Nanobody designs against Regulator of ribonuclease activity B

The target is Regulator of ribonuclease activity B from Balneolaceae.

Target sequence: MKRSENINQEVVNNITRFGGDLDEERPVDFFLYFPSEYAAVQVEVELINLRFYTEVRYDELTEDWGLFANKKMNVTTERLEDIGNWMEQLANKYGGQYDGWGTVI

Starting nanobody, numbered sequentially along the chain: QVQLQESGGGLVQPGGSLRLSCAASGSLSNIYIMGWYRQTPGNQRELVATILNSGTKLYADSLKGRFTISRENAENTVYLQMNSLKPEDTAIYYCKYIDRRADGDYDYYWGQGTQVTVSS

Modelled complex:
């Protein structure tokens, strides 16, 4: 199921509802987690080459390695679903998990 | 203007070794990543090895164990030690530096390339 699809559509609806412009690029945050620093850095390098801003740091609460990524982009349901699927596949390739995204409205 | 210059390429017999170096000129604010790529005629550049400012090193799977990337902490210089060279390693080798600006964006710099030829 596409639980993320419902959440993505809800976010897009809220942007429109509060007068936002879907054609406007917005900073979008992406959150990934990995069992090792090496795995996180492998994904970080790929994302940097695609012009994402990135930060890697150890998360003491979850005792794993978090990768924060940010890029300005248009927020549409289709784009968020495509990026989310791609992020999930990329994370899983290195034993990690894609935890989702966020943006400001 | 930042310019990168590779050196250390040349002709070598199979099984031999070469050490590539890359030096940067100009002003760089915060070099985040240094790396090596290679290219054969008719193909896209492929990653060989990358080293981050943290010291973490990444290698292409097919080259793991034969090549070693390193950097000098006090210099804007990255090295690639290539051992057990095979004819398949023949390529133009490029260094790439990624500088992280204060605004969080990146500047990407490529060297001019150095030829490595492995032939009996």
């Amino acid at each position: 199921m596409k639980r993320s699809e419902n959440i993505n559509q809800e976010v897009v609806n809220n942007i429109t509802r509060f007068g936002g412009d879907l054609d406007e690029e917005r900073p979008v945050d992406f959150f990934l987690y990995f069992p090792s620093e090496y795995a996180a850095v492998q994904v970080e390098v790929e994302l940097i080459n695609l012009r994402f801003y990135t930060e890697v740091r150890y998360d003491e609460l979850t005792e794993d390695w978090g990768l924060f990524a940010n890029k300005k982009m248009n927020v549409t349901t289709e784009r968020l679903e495509d990026i989310g699927n791609w992020m999930e596949q990329l994370a899983n390739k290195y034993g990690g998990q894609y935890d989702g995204w966020g943006t400001v409205i | 203007q930042v310019q990168l210059q590779e050196s250390g390429g040349g002709l070598v017999q199979p099984g031999g070794s070469l050490r590539l170096s890359c030096a940067a000129s100009g002003s760089l604010s915060n070099i985040y990543i240094m790396g090596w790529y290679r290219q054969t005629p008719g193909n896209q550049r492929e990653l060989v090895a990358t080293i981050l400012n943290s010291g973490t090193k990444l290698y292409a799977d097919s080259l793991k164990g034969r090549f070693t990337i390193s950097r000098e902490n006090a210099e804007n210089t990255v090295y690639l030690q290539m051992n057990s060279l095979k004819p398949e390693d023949t390529a133009i080798y490029y260094c790439k530096y990624i500088d992280r600006r204060a605004d969080g964006d990146y500047d990407y710099y490529w060297g001019q390339g150095t030829q490595v030829t492995v032939s009996s």

All structures and outcomes described here come from computation, and none has been measured in an experiment.

Tyrosine in place of Gly104, in the binder's CDR3, is predicted to strengthen binding relative to the starting design. Glycine only grazes Tyr53 on a target strand, whereas the new ring packs against it, and that added aromatic surface probably helps. Nearby, binder Tyr106 gains hydrogen bonds to the backbone and side chain of target Thr54, while binder Ile33 and Thr56 lose their packing on target Ile48 and Val41, respectively. This design becomes the running best.

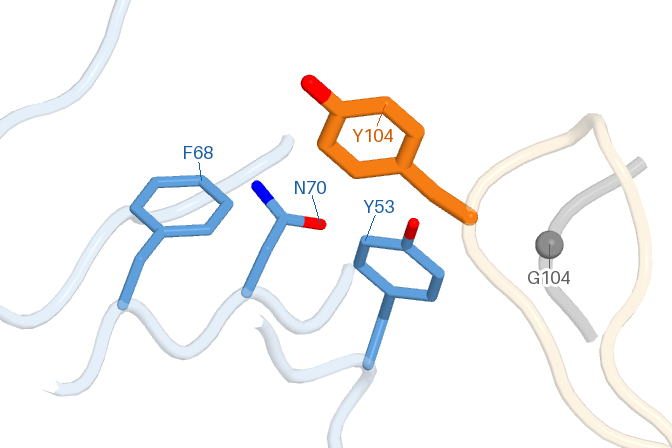
Tyrosine in place of Gly104, with the old residue in gray, the new side chain in orange and target Tyr53, Phe68 and Asn70 in blue. In every panel, a dashed line is a polar contact in that particular model; the description keeps to bonds found in a majority of the models.

Should the binder carry tryptophan in place of Tyr106, also in CDR3, its affinity is expected to rise. The tyrosine lies against target Ile48 and Tyr53 and hydrogen bonds to Thr54. Tryptophan keeps that packing, trades the bonds to Thr54 for packing against it, and hydrogen bonds to the backbone of target Phe52. Binder Arg100 also gains a hydrogen bond to target Tyr53. The larger indole seems well suited to spanning helix and strand while offering its NH to the loop between them. The mutation is carried forward.

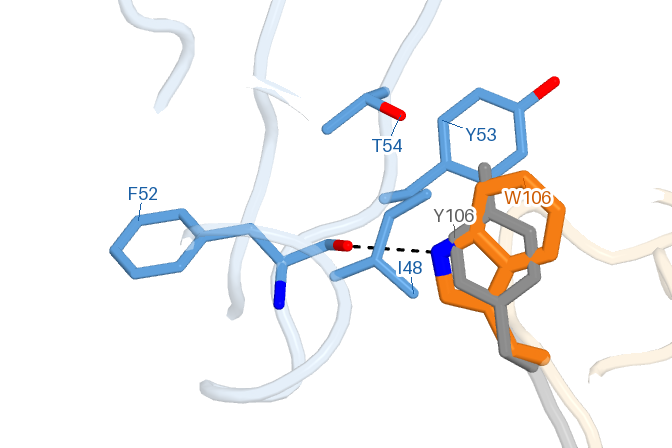
Tryptophan in place of Tyr106, with target Ile48, Phe52, Tyr53 and Thr54.

For the binder carrying threonine in place of Asp105 in CDR3, the modelled association is disfavored relative to the running best. Both residues make only glancing contact with target Tyr53, so the contacts do not explain the loss. Removing the negative charge or altering the loop's preferred shape may be responsible. Asp105 stays.

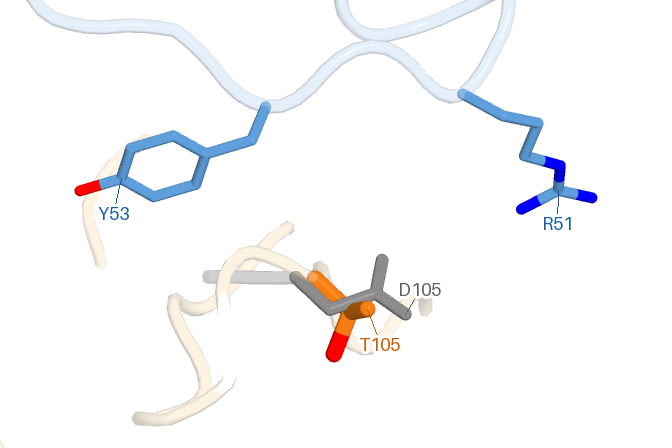
Threonine in place of Asp105, with target Arg51 and Tyr53.

Leucine in place of the binder's Trp106 greatly weakens predicted binding. Leucine still meets target Tyr53, but it gives up the packing on Ile48 and Thr54 and the hydrogen bond to the Phe52 backbone. Renewed contact between binder Thr56 and target Val41 does not compensate. Hydrophobicity alone appears insufficient at a position where tryptophan supplies both a broad ring and a hydrogen bond donor, and Trp106 is retained.

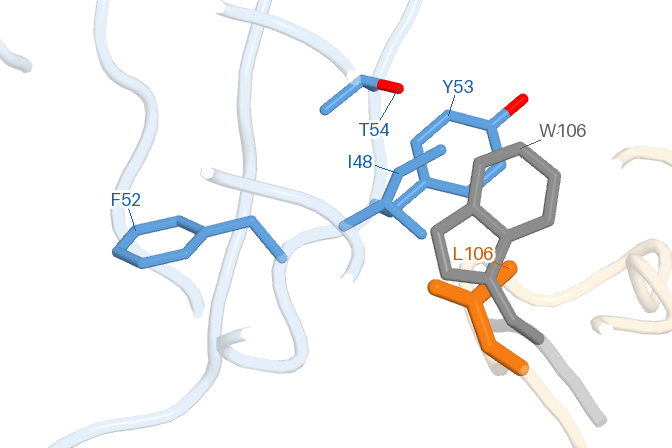
Leucine in place of Trp106, with target Ile48, Phe52, Tyr53 and Thr54.

Should the binder carry glycine in place of Ser54 in CDR2, its computed affinity holds about steady. Serine just brushes Glu37 on the target's helical surface, and glycine has no consistent contact, although binder Thr56 comes to rest against target Val41. The serine side chain apparently contributes little. With no clear gain, the running best keeps Ser54.

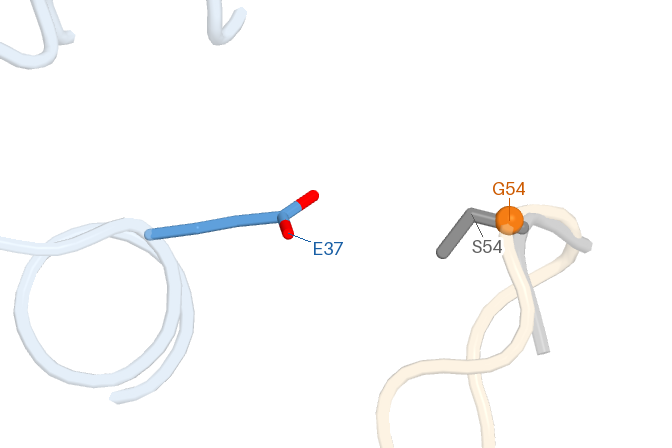
Glycine in place of Ser54, with target Glu37.

With asparagine in place of Arg100 in the binder's CDR3, association is predicted to be less favorable than for the running best. Arginine packs against target Tyr53 and hydrogen bonds both to that residue and to the backbone of Thr54. Asparagine keeps no lasting contact, and the binder shifts on the target. Although its amide can form hydrogen bonds, it is probably too short to reach the strand. The mutation is dropped.

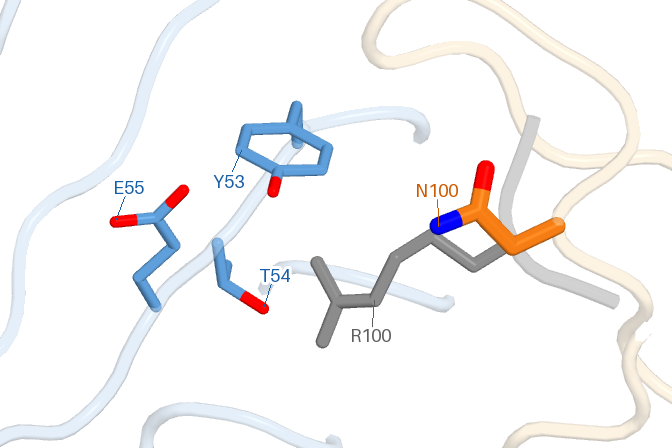
Asparagine in place of Arg100, with target Tyr53, Thr54 and Glu55.

Phenylalanine in place of the binder's Asp105 weakens modelled binding. Like the aspartate, the ring only skims target Tyr53, so its bulk brings no new packing. Meanwhile binder Arg100 loses its hydrogen bond to the backbone of target Thr54, which suggests that position 105 can influence how the rest of CDR3 sits. The running best is unchanged.

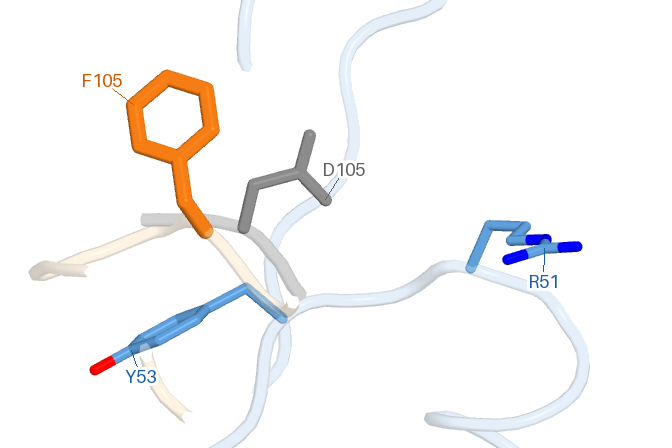
Phenylalanine in place of Asp105, with target Arg51 and Tyr53.

If the binder carries isoleucine in place of Thr56 in CDR2, its predicted affinity rises. In the running best, threonine sits at the edge of contact with target Glu37 and Val41. Isoleucine packs against both and against Tyr38 as well. It keeps threonine's branched shape but replaces the hydroxyl with a longer nonpolar arm, which plausibly covers this helical patch better. Ile56 joins Tyr104 and Trp106 in the running best.

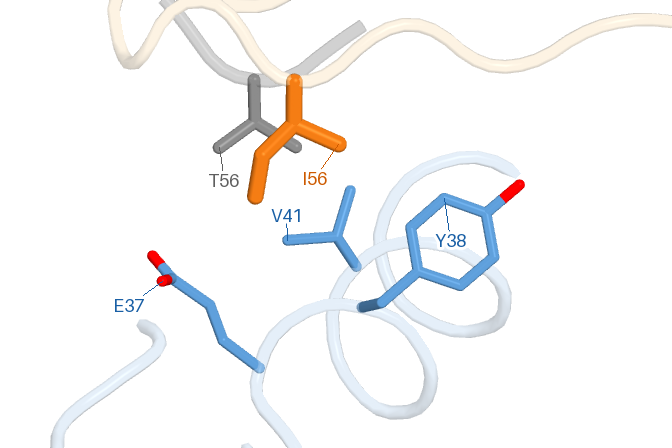
Isoleucine in place of Thr56, with target Glu37, Tyr38 and Val41.

For the binder carrying serine in place of Trp106, the computed association is strongly disfavored relative to the running best. The binder can no longer be placed reliably on the target, so serine's contacts are unknown. Such a small side chain is unlikely to replace the indole's packing on target Ile48, Tyr53 and Thr54 or to reach the Phe52 backbone. Tryptophan stays.

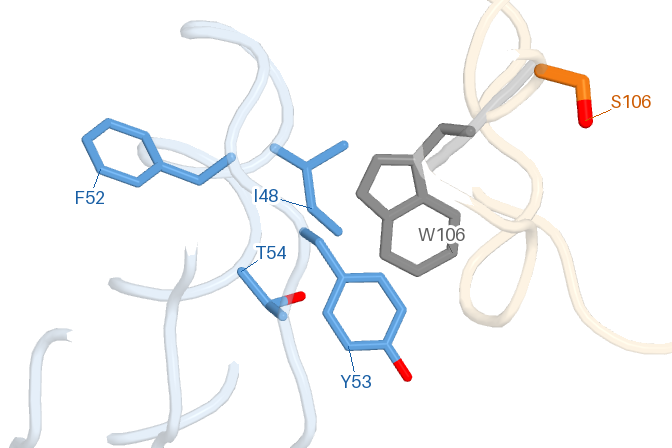
Serine in place of Trp106, with target Ile48, Phe52, Tyr53 and Thr54.

Tryptophan in place of Leu58, in the binder's CDR2, is predicted to strengthen binding. Leucine rests on target Tyr38, Val41, Gln42 and Val45, while tryptophan lies further along the helix, over Gln42, Val45 and Glu46. The backbone of binder Lys57 gains a hydrogen bond to target Gln42. The framework also engages, with binder Leu47 packing against target Asn49 and binder Asp61 forming a salt bridge with target Lys93.

In exchange, binder Tyr32 and Ile98 lose their packing on target Ile48, and binder Lys96 loses its hydrogen bond to target Asn49. The benefit may therefore come from this broader resettling of the interface as well as from the larger ring itself. Trp58 is carried forward.

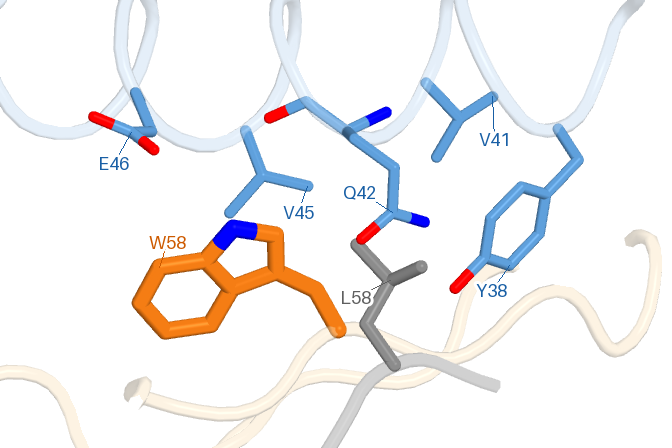
Tryptophan in place of Leu58, with target Tyr38, Val41, Gln42, Val45 and Glu46.

Should the binder carry isoleucine in place of Tyr104, its affinity is expected to fall sharply. In the running best, this tyrosine lies across Tyr53, Phe68 and Asn70 on the target's strands. The isoleucine design yields no dependable bound structure. A flat aromatic ring probably fits this surface in a way that a shorter, branched aliphatic side chain cannot. Tyr104 is kept.

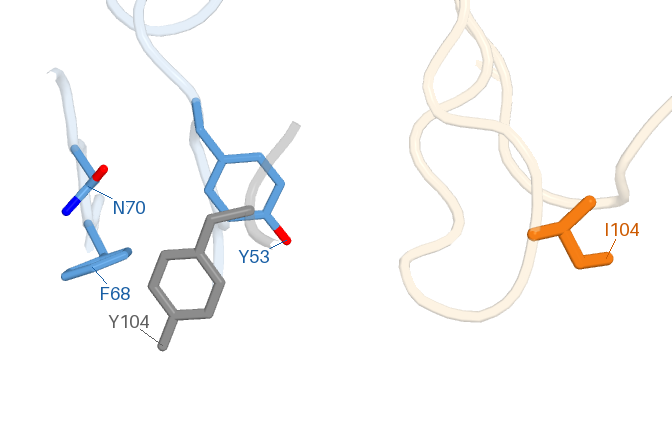
Isoleucine in place of Tyr104, laid onto the earlier design's pose, with target Tyr53, Phe68 and Asn70.

For the binder carrying arginine in place of Ser54, the predicted association is disfavored relative to the running best. This is despite a new salt bridge to target Glu37, which serine hardly reaches. The contacts do not account for the result, though an exposed ion pair may repay too little of the cost of desolvating and ordering a long side chain. Ser54 remains.

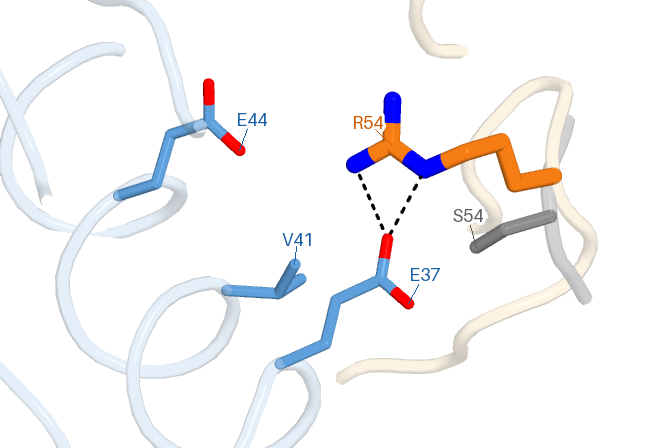
Arginine in place of Ser54, with target Glu37, Val41 and Glu44.

Isoleucine in place of the binder's Arg100 severely weakens computed binding. Arginine at this stage hydrogen bonds to target Tyr53 and the Thr54 backbone and lies against Glu55. With isoleucine, the binder's placement becomes uncertain. Taken with the asparagine design, this suggests that the position needs both length and a hydrogen bonding tip, perhaps helped by positive charge near Glu55. Arginine is retained.

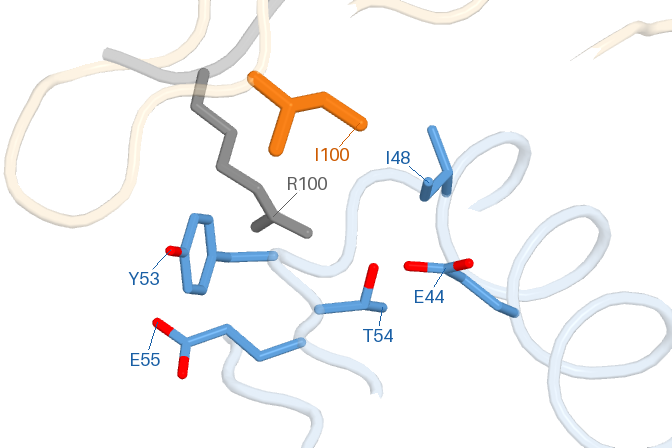
Isoleucine in place of Arg100, laid onto the earlier design's pose, with target Glu44, Ile48, Tyr53, Thr54 and Glu55.

If the binder carries lysine in place of Asp105, its modelled affinity drops steeply. Aspartate has only marginal contact with target Tyr53, yet the lysine design has no trustworthy bound arrangement. Lost direct contact can hardly explain so large an effect. Reversing the charge may disturb CDR3 or bring repulsion from nearby target Arg51. The mutation is not kept.

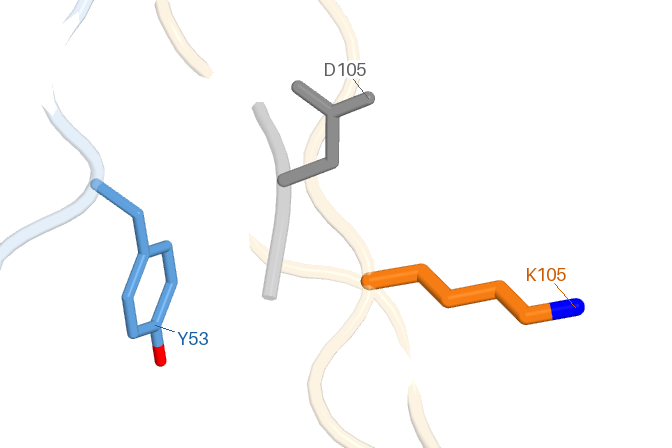
Lysine in place of Asp105, laid onto the earlier design's pose, with target Tyr53.

For the binder carrying glutamate in place of Asp105, the predicted association is on par with the running best. Either acid merely grazes target Tyr53. Since threonine, phenylalanine and lysine all fare worse, negative charge is the likeliest requirement here, with some freedom in length. The running best keeps aspartate.

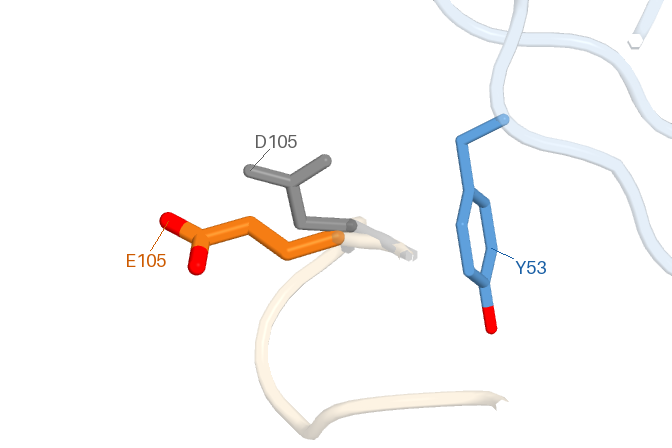
Glutamate in place of Asp105, with target Tyr53.

Methionine in place of Tyr32, in the binder's CDR1, is predicted to weaken binding greatly. Tyrosine both packs against and hydrogen bonds to Glu44 on the target helix, whereas the methionine design cannot be positioned with confidence. Methionine has neither a rigid ring nor a hydroxyl to offer the carboxylate, and either absence could matter. Tyr32 stays.

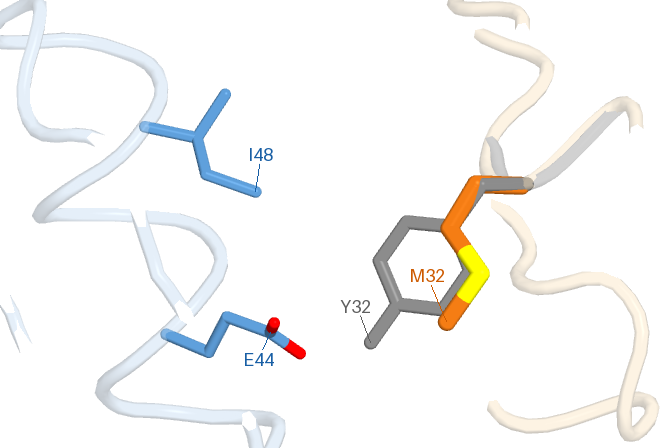
Methionine in place of Tyr32, laid onto the earlier design's pose, with target Glu44 and Ile48.

The best design overall carries isoleucine in place of Thr56, tryptophan in place of Leu58, tyrosine in place of Gly104 and tryptophan in place of Tyr106. Its predicted binding is far better than that of the starting nanobody, and its interface is modelled with confidence.

Final sequence: QVQLQESGGGLVQPGGSLRLSCAASGSLSNIYIMGWYRQTPGNQRELVATILNSGIKWYADSLKGRFTISRENAENTVYLQMNSLKPEDTAIYYCKYIDRRADYDWDYYWGQGTQVTVSS

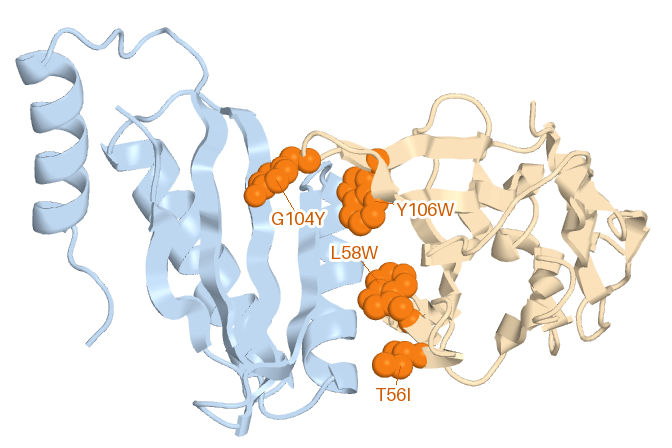
The whole final complex, with the target in pale blue, the binder in pale orange and the side chains that differ from the start as orange spheres.

The predictions favor a binder that covers the target's strands around Tyr53 with CDR3 and the adjoining helical surface with CDR2. In CDR3, they favor an aromatic ring at 104 over target Tyr53, Phe68 and Asn70, and tryptophan at 106 to span Ile48, Tyr53 and Thr54 while bonding to the Phe52 backbone. They also prefer the long, hydrogen bonding arginine at binder position 100 and an acidic residue at 105, even though the latter scarcely meets the target.

On the helical side, they favor nonpolar isoleucine at binder position 56 against target Glu37, Tyr38 and Val41, a broad tryptophan at 58 against target Gln42, Val45 and Glu46, and tyrosine at 32 against target Glu44. Supporting contacts, none tested by mutation, run from binder Tyr37 and Leu47 to target Asn49, from binder Leu52 to target Val41, from the binder's Lys57 backbone to target Gln42, and from binder Asp61 to target Lys93.

The predictions argue against small or aliphatic replacements for the binder's rings at 104 and 106, methionine at 32, shorter side chains at 100, and neutral or especially positive residues at 105. They also disfavor arginine at binder position 54, where the design fares worse even with an added salt bridge.